# Building Around an Exposed Tryptophan: A Minibinder Against a DUF3293 Domain

## Trp90 and its surroundings

The most distinctive feature of this site is a tryptophan, Trp90, on a strand of the target. Aromatic and broad, it offers a binder a large nonpolar surface. Its surroundings are quite different. Acidic Asp88 lies just before it on the strand, and Arg91 and Glu92 follow it. A nearby loop carries Pro55 and acidic Asp57, with Arg58 just beyond, and a target helix contributes Glu7, Leu8, Ala11 and Tyr12. A binder here must cover greasy surface and satisfy charges and exposed backbone at the same time.

The target is the DUF3293 domain-containing protein from Thermithiobacillus, and the sequence used may be one domain of it.

Target sequence: MPELSPELLSAYFQSRYAVQCAEGPACFRIGDEILPPCLRRPFALITAWNPRSQPLDREANDARQRLLLEQLAARGWSHLPARGEGRDGWREESAAVFGLRLDEALELARVFGQHAIVWGDGARAWLYLSSGERVEQGTCSESGQ

The binder is a minibinder of 63 residues. Its N-terminal loop runs along the target helix and the Trp49 to Ser53 loop, helix 1 crosses Asp88, Gly89 and Trp90, and helix 2 reaches Trp90, Arg91 and the Asp57 loop.

Starting binder sequence: GFVPVESRRAYVRLRKRGLQVLEEKGGPPTPEEIRRVNDMAQDLLGRYPEAEARAILERILSQ

This is the structural model for those sequences.
């Protein structure tokens, strides 16, 4: 399985995420200790865009996102529209998904070729690799870069 | 998911060039024009190598 490069991991941690909650856009970054009220419950932020970190055009990405939403509906998982935006302005549409367990979210990510997801545990938002490993921002060892 | 840094750097170069083309035509672009250029640059890099995407972007915005 390809692993995420340090640069790609950094892109996730530097990104801002927005979820269209009933009371308006709810914004956060991975690692925030205080989440917007509508996100203070378990959720996964999942996209179907750019599978395996390969850019697709807008039409292809939107078609994949529709397939993801169909899977959510088939499983009865509620969701809200969401988006991630890098510091450079790069944007990806996504979904904030509720009512699923972490293992279900990771399986869904693998189905859609995603290397990582954002998982909110009700208190904080975490980056999880599709393998199940949680990635800590700022964790460093002498040889682990 | 997010894409490699090389693709992100190409995107930054394209959006800067697109905004420059608009500014040369009609002065500082509006927020809506900036968003359009950014979206176009991202879309084109999903279809074409950087050099080709740049040429297409320039042609469209110069019209």
């Amino acid at each position: 399985m390809p692993e995420l490069s340090p640069e790609l991991l950094s892109a996730y941690f530097q990104s801002r995420y927005a979820v269209q909650c009933a009371e308006g856009p709810a914004c956060f970054r991975i690692g925030d200790e205080i989440l917007p009220p509508c996100l203070r419950r378990p959720f996964a932020l999942i996209t179907a865009w750019n599978p395996r970190s390969q850019p697709l055009d807008r039409e292809a990405n939107d078609a994949r996102q529709r397939l993801l939403l169909e899977q959510l509906a088939a499983r009865g998982w509620s969701h809200l529209p969401a988006r991630g935006e890098g510091r450079d302005g790069w944007r990806e549409e996504s979904a904030a998904v509720f009512g699923l367990r972490l293992d279900e979210a990771l399986e869904l990510a693998r189905v859609f070729g995603q290397h990582a997801i954002v998982w909110g545990d009700g208190a904080r938002a975490w980056l999880y690799l599709s393998s199940g490993e949680r990635v800590e921002q700022g964790t460093c060892s002498e040889s682990g870069q | 998911g997010f894409v490699p840094v090389e693709s992100r750097r190409a995107y930054v170069r394209l959006r800067k060039r697109g905004l420059q083309v608009l500014e040369e035509k009609g002065g500082p672009p509006t927020p809506e024009e900036i968003r359009r250029v950014n979206d176009m640059a991202q879309d084109l890099l999903g279809r074409y190598p950087e050099a080709e995407a740049r040429a297409i972007l320039e042609r469209i915005l110069s019209q």

Structures and outcomes alike are computed: each change in binding reflects how a structure prediction model scored that variant's interface, not a measurement.

## Helix 2 beside Trp90 and Arg58

The first candidate carried Gln42Glu. In the starting design, the binder's Gln42 packed on target Trp90, and its side chain hydrogen-bonded to the backbone of Arg91. The mutation was predicted to hurt binding badly, so the starting design remained the running best. The model could not place Glu42 with confidence. Perhaps the neutral amide suits this spot better than a charged carboxylate, even with Arg91 close by.

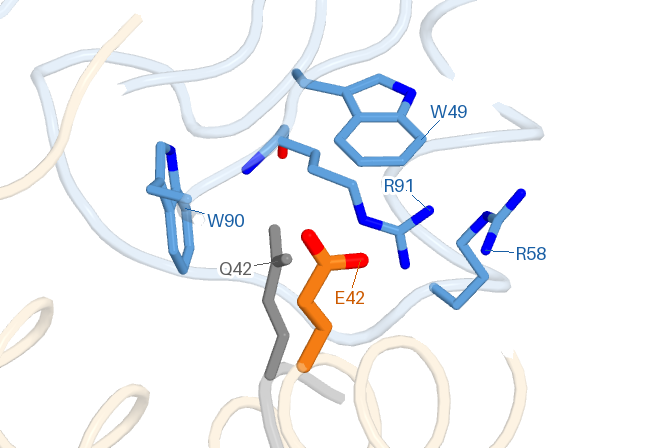
Gln42Glu in helix 2 of the binder, old side chain in gray and new one in orange, with target residues Trp49, Arg58, Trp90 and Arg91 in blue. In every panel, a dashed line is a polar contact in that particular model; the text follows the consensus of the predictions, so the two can differ.

Next came Asp43Met + Leu45Val, also in helix 2. Asp43 sat uncomfortably near the like charge of target Asp57, but its side chain hydrogen-bonded to the backbone of Arg58. Leu45 made only slight contact with Pro55. The pair was predicted to worsen binding by a wide margin, and neither mutation was kept. No trustworthy placement emerged for either new residue. Methionine cannot replace the hydrogen bond of aspartate, which may matter here, though the two changes were not separated.

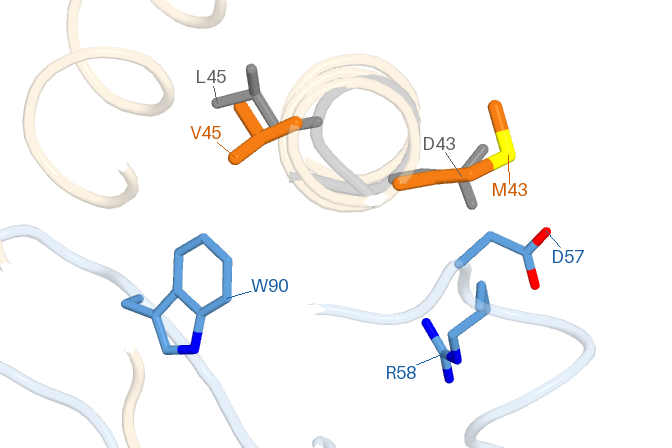
Asp43Met and Leu45Val in helix 2, shown with target residues Asp57, Arg58 and Trp90.

## Helix 1 and helix 2 across the strand

The third candidate, Arg15Asp, changed a helix 1 residue whose side chain hydrogen-bonded to the backbone of target Asp88. With the mutation introduced, the modelled complex was far weaker, and the running best stood. The new residue's position was uncertain. A likely reason is charge: the mutation swaps a positive group for a negative one beside an acidic target residue.

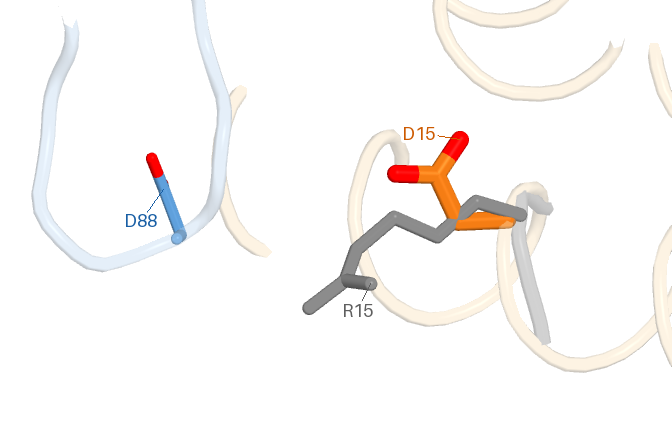
Arg15Asp in helix 1, with the variant laid onto the earlier design's pose and target Asp88 drawn.

Asp39Leu + Leu45Ile followed in helix 2. Asp39 only grazed target Arg91, and Leu45 only grazed Pro55. Predicted binding dropped, plainly though not drastically, and the candidate was set aside. Leu39 made slight contact with Arg58 and Arg91, while Ile45 packed more firmly on Pro55. The contacts do not explain the loss; removing a negative charge near two arginines may have contributed.

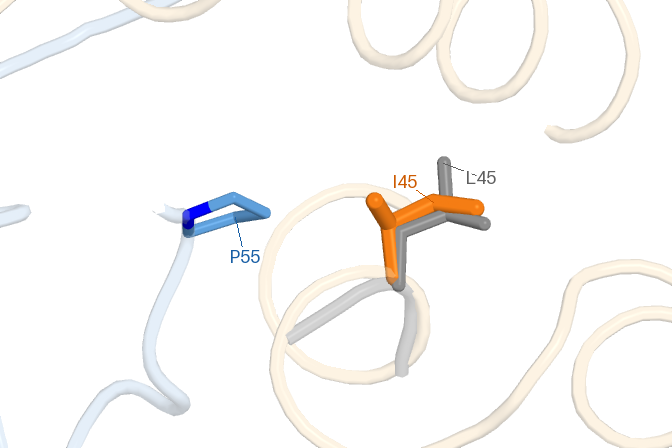
Leu45Ile in helix 2, shown with target Pro55.

Arg15Glu + Asp43Ala then altered both helices at once, again touching the hydrogen bonds to the backbones of target Asp88 and Arg58. In silico, this variant's affinity declined greatly relative to the running best, which was retained. Neither new residue was placed reliably. Glutamate puts negative charge near Asp88 and alanine cannot make a side-chain hydrogen bond, but the result cannot be divided between them.

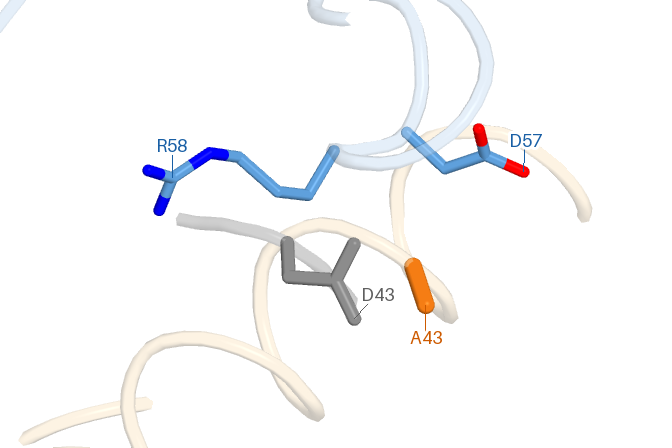
Asp43Ala in helix 2, shown with target residues Asp57 and Arg58.

Tyr11Asn tested the center of helix 1. The binder's Tyr11 packed on target Gly89 and Trp90, and its side chain hydrogen-bonded to the backbone of Gly89. The mutation seemed, by prediction, to hurt binding severely, and tyrosine was retained. Asn11 still packed on Trp90 but lost both interactions with Gly89. Asparagine is smaller and not aromatic, so it probably covers this surface less well.

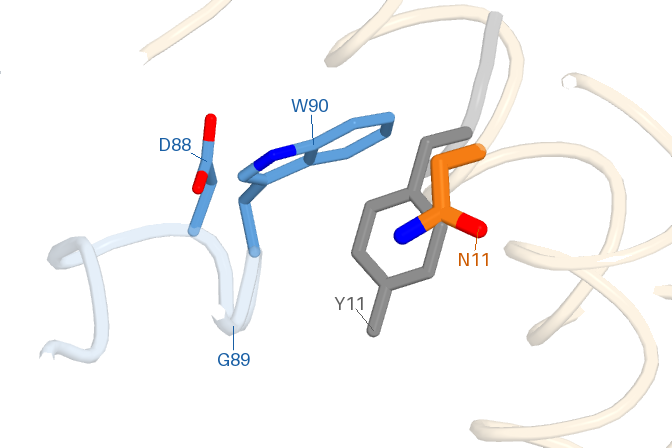
Tyr11Asn in helix 1, shown with target residues Asp88, Gly89 and Trp90.

Gln42Leu returned to the residue that packed on Trp90 and bonded to the backbone of Arg91. This mutation, too, was predicted to worsen binding by a large amount, and Gln42 stayed. The model gave Leu42 no dependable position. Leucine could offer nonpolar contact but no side-chain hydrogen bond, which may be what the site missed.

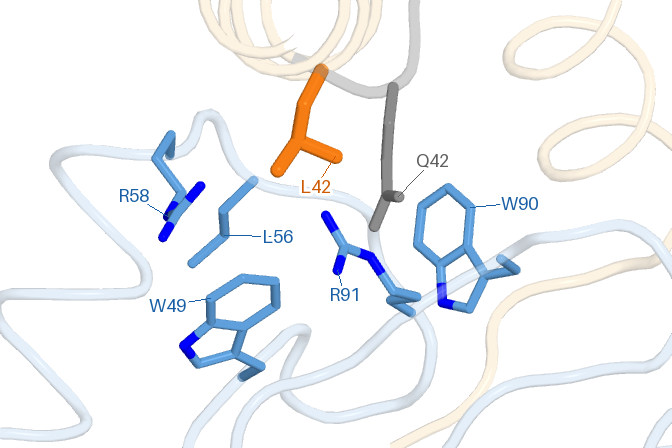
Gln42Leu in helix 2, shown with target residues Trp49, Leu56, Arg58, Trp90 and Arg91.

## The N-terminus and the outer charges

Gly1Val moved to the binder's first residue. Gly1 contacted the target through its backbone alone, with hydrogen bonds to Trp49 and Gln114. With valine introduced, the complex was predicted to be tighter, and Gly1Val was carried forward in the new running best. Val1 packed on Tyr12 and Gln114, and its backbone bonded to Glu92 and Gln114. Tyr11 also gained a hydrogen bond to the backbone of Trp90. Valine probably helps by supplying a nonpolar side chain where glycine has none.

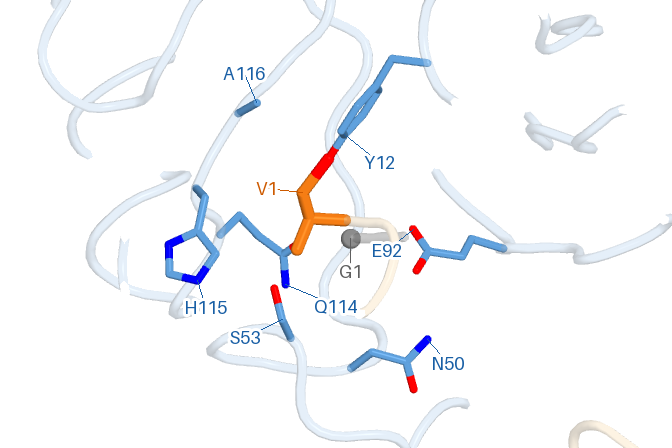
Gly1Val at the binder's N-terminus, shown with target residues including Tyr12, Glu92 and Gln114.

Arg9Ser + Arg47Ala removed two positive charges from this improved design. Arg9, in helix 1, formed a salt bridge with target Glu7; Arg47, in helix 2, packed on Asp57 and formed a salt bridge with it. Predicted binding dropped, a plain loss, and both arginines were kept. Ser9 held no steady contact, Ala47 only brushed Asp57, and the binder's Phe2 no longer packed on Leu8. Losing attraction to two acidic residues is a reasonable explanation, though the shares are unknown.

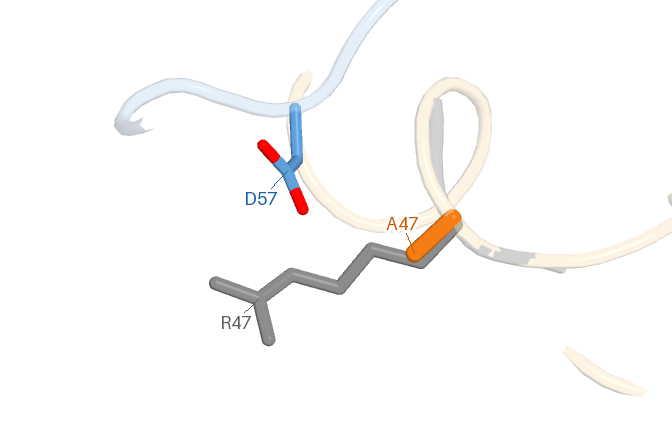
Arg47Ala in helix 2, shown with target Asp57.

Asp39Glu + Arg47Lys made gentler changes, each preserving charge. Asp39 barely met target Arg91, and Arg47 held Asp57 as before. The variant's computed affinity nevertheless declined relative to the running best, and neither mutation was adopted. Glu39 still only grazed Arg91, and Lys47 packed on Asp57 without the salt bridge. Phe2 lost Leu8, and Tyr11 lost its bonds to the backbones of Asp88 and Trp90. Why such mild changes disturbed distant contacts is unclear.

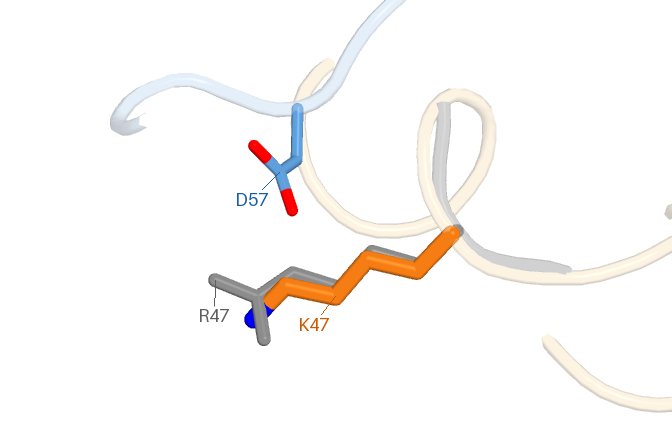
Arg47Lys in helix 2, shown with target Asp57.

Val1Tyr + Tyr11Lys changed the new N-terminal residue together with the central tyrosine. Val1 had packed on Tyr12 and Gln114, while Tyr11 packed on Asp88, Gly89 and Trp90 and bonded to the backbone of all three. The pair was predicted to be very damaging to binding, and the running best was unchanged. Neither new side chain could be located with confidence. Lysine lacks tyrosine's aromatic ring, a plausible cause, but the effect of Val1Tyr remains unresolved.

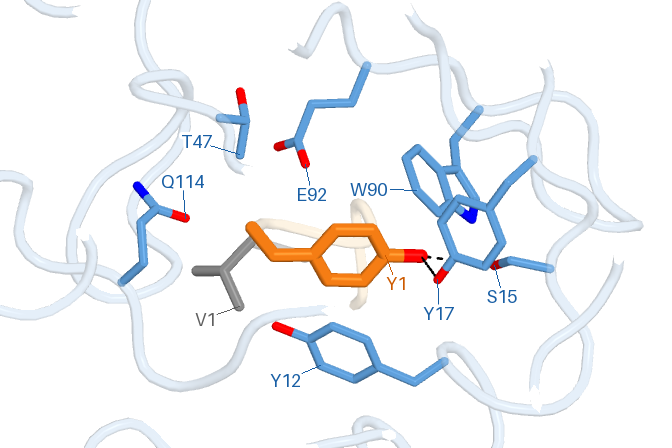
Val1Tyr at the N-terminus, shown with target residues including Tyr12, Trp90, Glu92 and Gln114.

## The loop and the start of helix 1

Phe2Leu + Pro4Asn altered the N-terminal loop. Phe2 packed broadly on target Leu8, Ala11, Tyr12, Ser15, Trp90 and Glu92, with backbone bonds to Tyr12, Ser53 and Glu92; Pro4 packed on Ser53. Together they were predicted to improve binding, and both were carried forward. Leu2 packed only on Tyr12 and kept the backbone bonds to Ser53 and Glu92. Asn4 hydrogen-bonded to Ser53 through both its backbone and its side chain. Asparagine's added polarity may have outweighed the lost phenylalanine contacts, but the pair was tested only together.

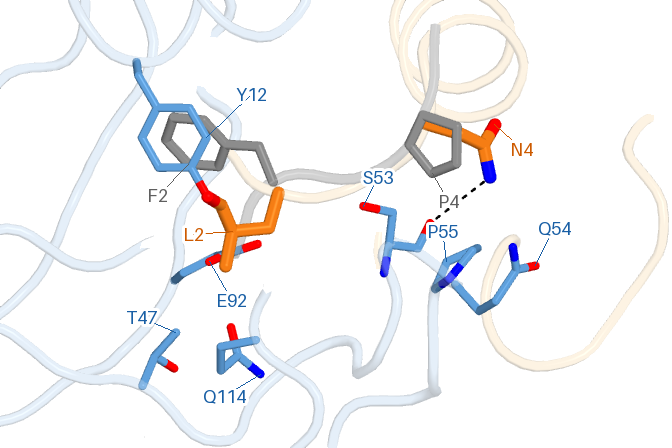
Phe2Leu and Pro4Asn in the N-terminal loop, shown with target residues including Tyr12, Ser53 and Glu92.

Leu2Lys + Ser7Gly started from that design. Leu2 packed on Tyr12, and Ser7, early in helix 1, packed on Pro55. With both mutations introduced, the modelled complex was far weaker, so Leu2 and Ser7 stayed. The whole pose shifted: Lys2 found no lasting contact, Gly7 only skimmed Pro55 and Trp90, and Val3 left Asn50 and Ser53. A charged side chain may fit poorly against Tyr12, although the glycine could share the blame.

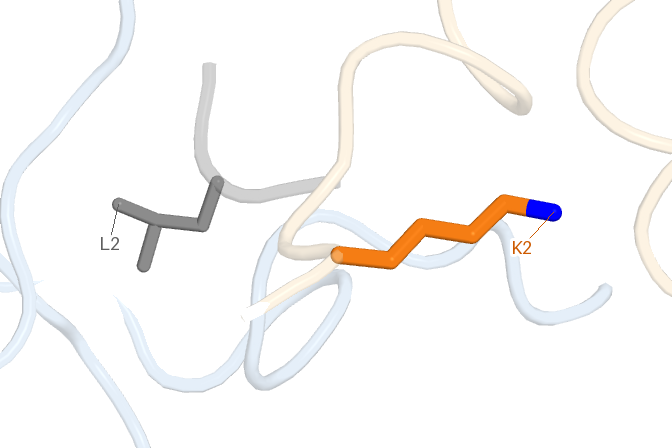
Leu2Lys, with the old binder laid onto the new pose and no target residue close enough to be drawn.

Ser7Leu then tested the helix 1 position alone, where serine packed on target Pro55. Predicted binding fell sharply, and serine was retained. Leu7 still packed on Pro55, so the contacts do not account for the loss. Leucine's greater bulk may be poorly accommodated here.

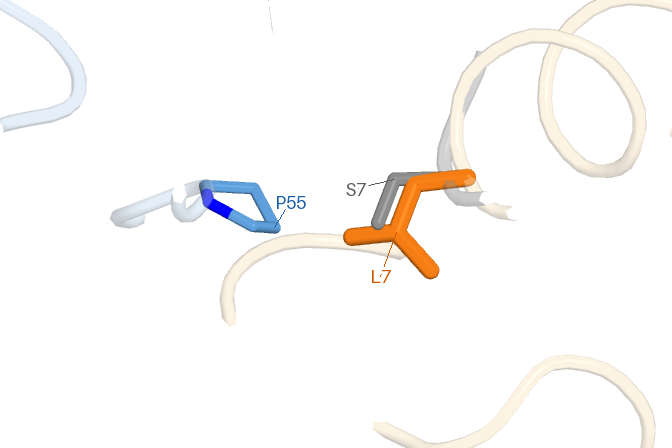
Ser7Leu in helix 1, shown with target Pro55.

Val3Gln + Arg8His changed two neighbors of Trp90. Val3 packed on Asn50, Ser53, Pro55 and Trp90; Arg8 packed on Asp88 and Trp90 and formed a salt bridge with Asp88. In silico, affinity declined heavily relative to the running best, and both original residues remained. Gln3 kept only Trp90, and His8 kept only a hydrogen bond to Asp88. The pair probably gave up nonpolar cover and firm positive charge, in unknown proportion.

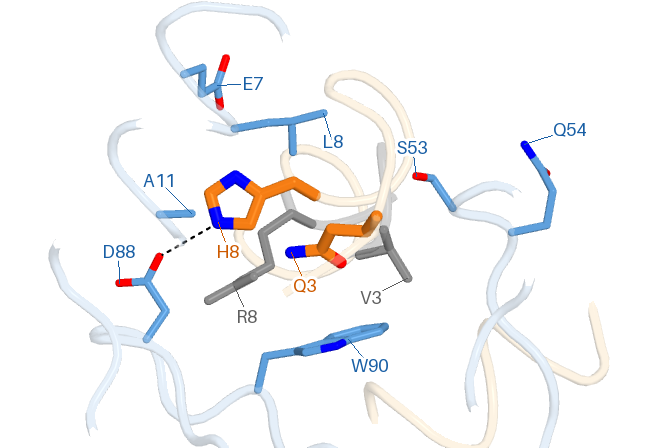
Val3Gln and Arg8His, shown with target residues including Ser53, Asp88 and Trp90.

## From the loop to the far end of helix 2

Leu2Ala + Arg47Lys revisited both ends of the interface. Leu2 packed on Tyr12 with backbone bonds to Ser53 and Glu92, and Arg47 packed on Asp57. The combination was predicted to help binding, and both mutations joined the running best. Ala2 still packed on Tyr12 and kept its backbone bond to Glu92, though not the one to Ser53. Lys47 still packed on Asp57, and Val1 newly packed on Gly84 and Glu85. The smaller alanine may have let Val1 settle closer, but the two mutations were not separated.

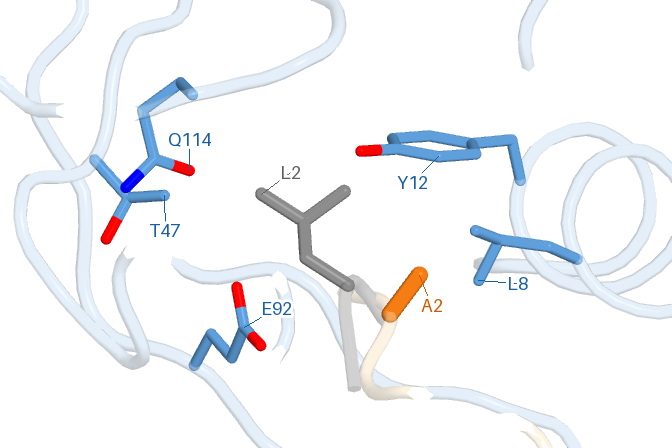
Leu2Ala in the N-terminal loop, shown with target residues including Leu8, Tyr12, Glu92 and Gln114.

Asp43Phe returned to the aspartate that bonded to the backbone of Arg58 despite the like charge of Asp57. This mutation was predicted to worsen binding greatly, and Asp43 was kept. Phe43 barely reached Arg58, and Val1 lost its contact with Glu85. Phenylalanine cannot supply the side-chain hydrogen bond, the likeliest cause.

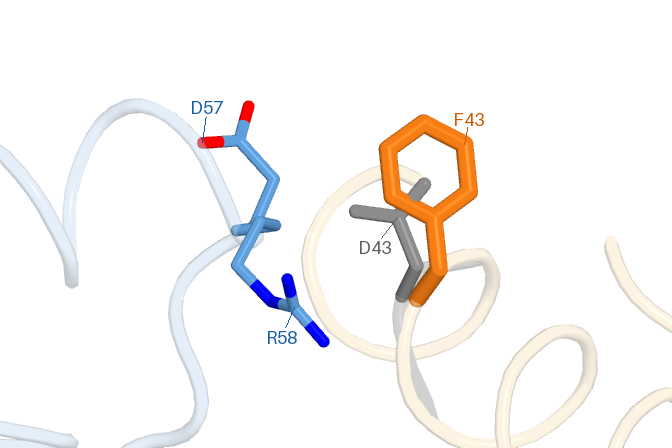
Asp43Phe in helix 2, shown with target residues Asp57 and Arg58.

The overall best was therefore the design carrying Gly1Val + Phe2Ala + Pro4Asn + Arg47Lys, predicted to bind far better than the starting design.

Final binder sequence: VAVNVESRRAYVRLRKRGLQVLEEKGGPPTPEEIRRVNDMAQDLLGKYPEAEARAILERILSQ

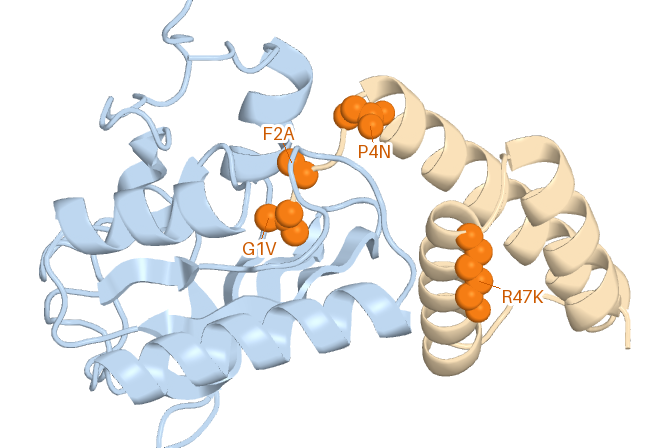
The whole final complex, target in pale blue and binder in pale orange, with the side chains that differ from the start as orange spheres.

## What this target wants from a binder

The predictions favor an aromatic, hydrogen-bonding tyrosine at position 11, against Gly89 and Trp90; asparagine alone was much worse there. They favor glutamine at 42, where neither a charged nor a purely nonpolar replacement sufficed. At 43 they favor aspartate: phenylalanine alone failed badly, and methionine and alanine did so in company. Its bond to the backbone of Arg58 seems to be worth more than the nearby like charge costs.

Near the target's acids, positive side chains look best. Arg15 should not become acidic beside Asp88. Arg8 facing Asp88 and Arg9 facing Glu7 also seem worth keeping, though each was changed only alongside another residue. At 47, lysine appeared in both a worse pair and a better one, so it seems acceptable opposite Asp57, while alanine came only with a loss.

In the loop, valine is favored over glycine at position 1. Position 2 did well with small nonpolar residues and poorly with lysine, always in combination. Asparagine at 4 came with a gain, and Val3 is best left nonpolar, with the same caution. At 7, serine is preferred to bulky leucine. The things to avoid are acids near Asp88, lost hydrogen bonds to the target's backbone, and the assumption that more nonpolar bulk always helps.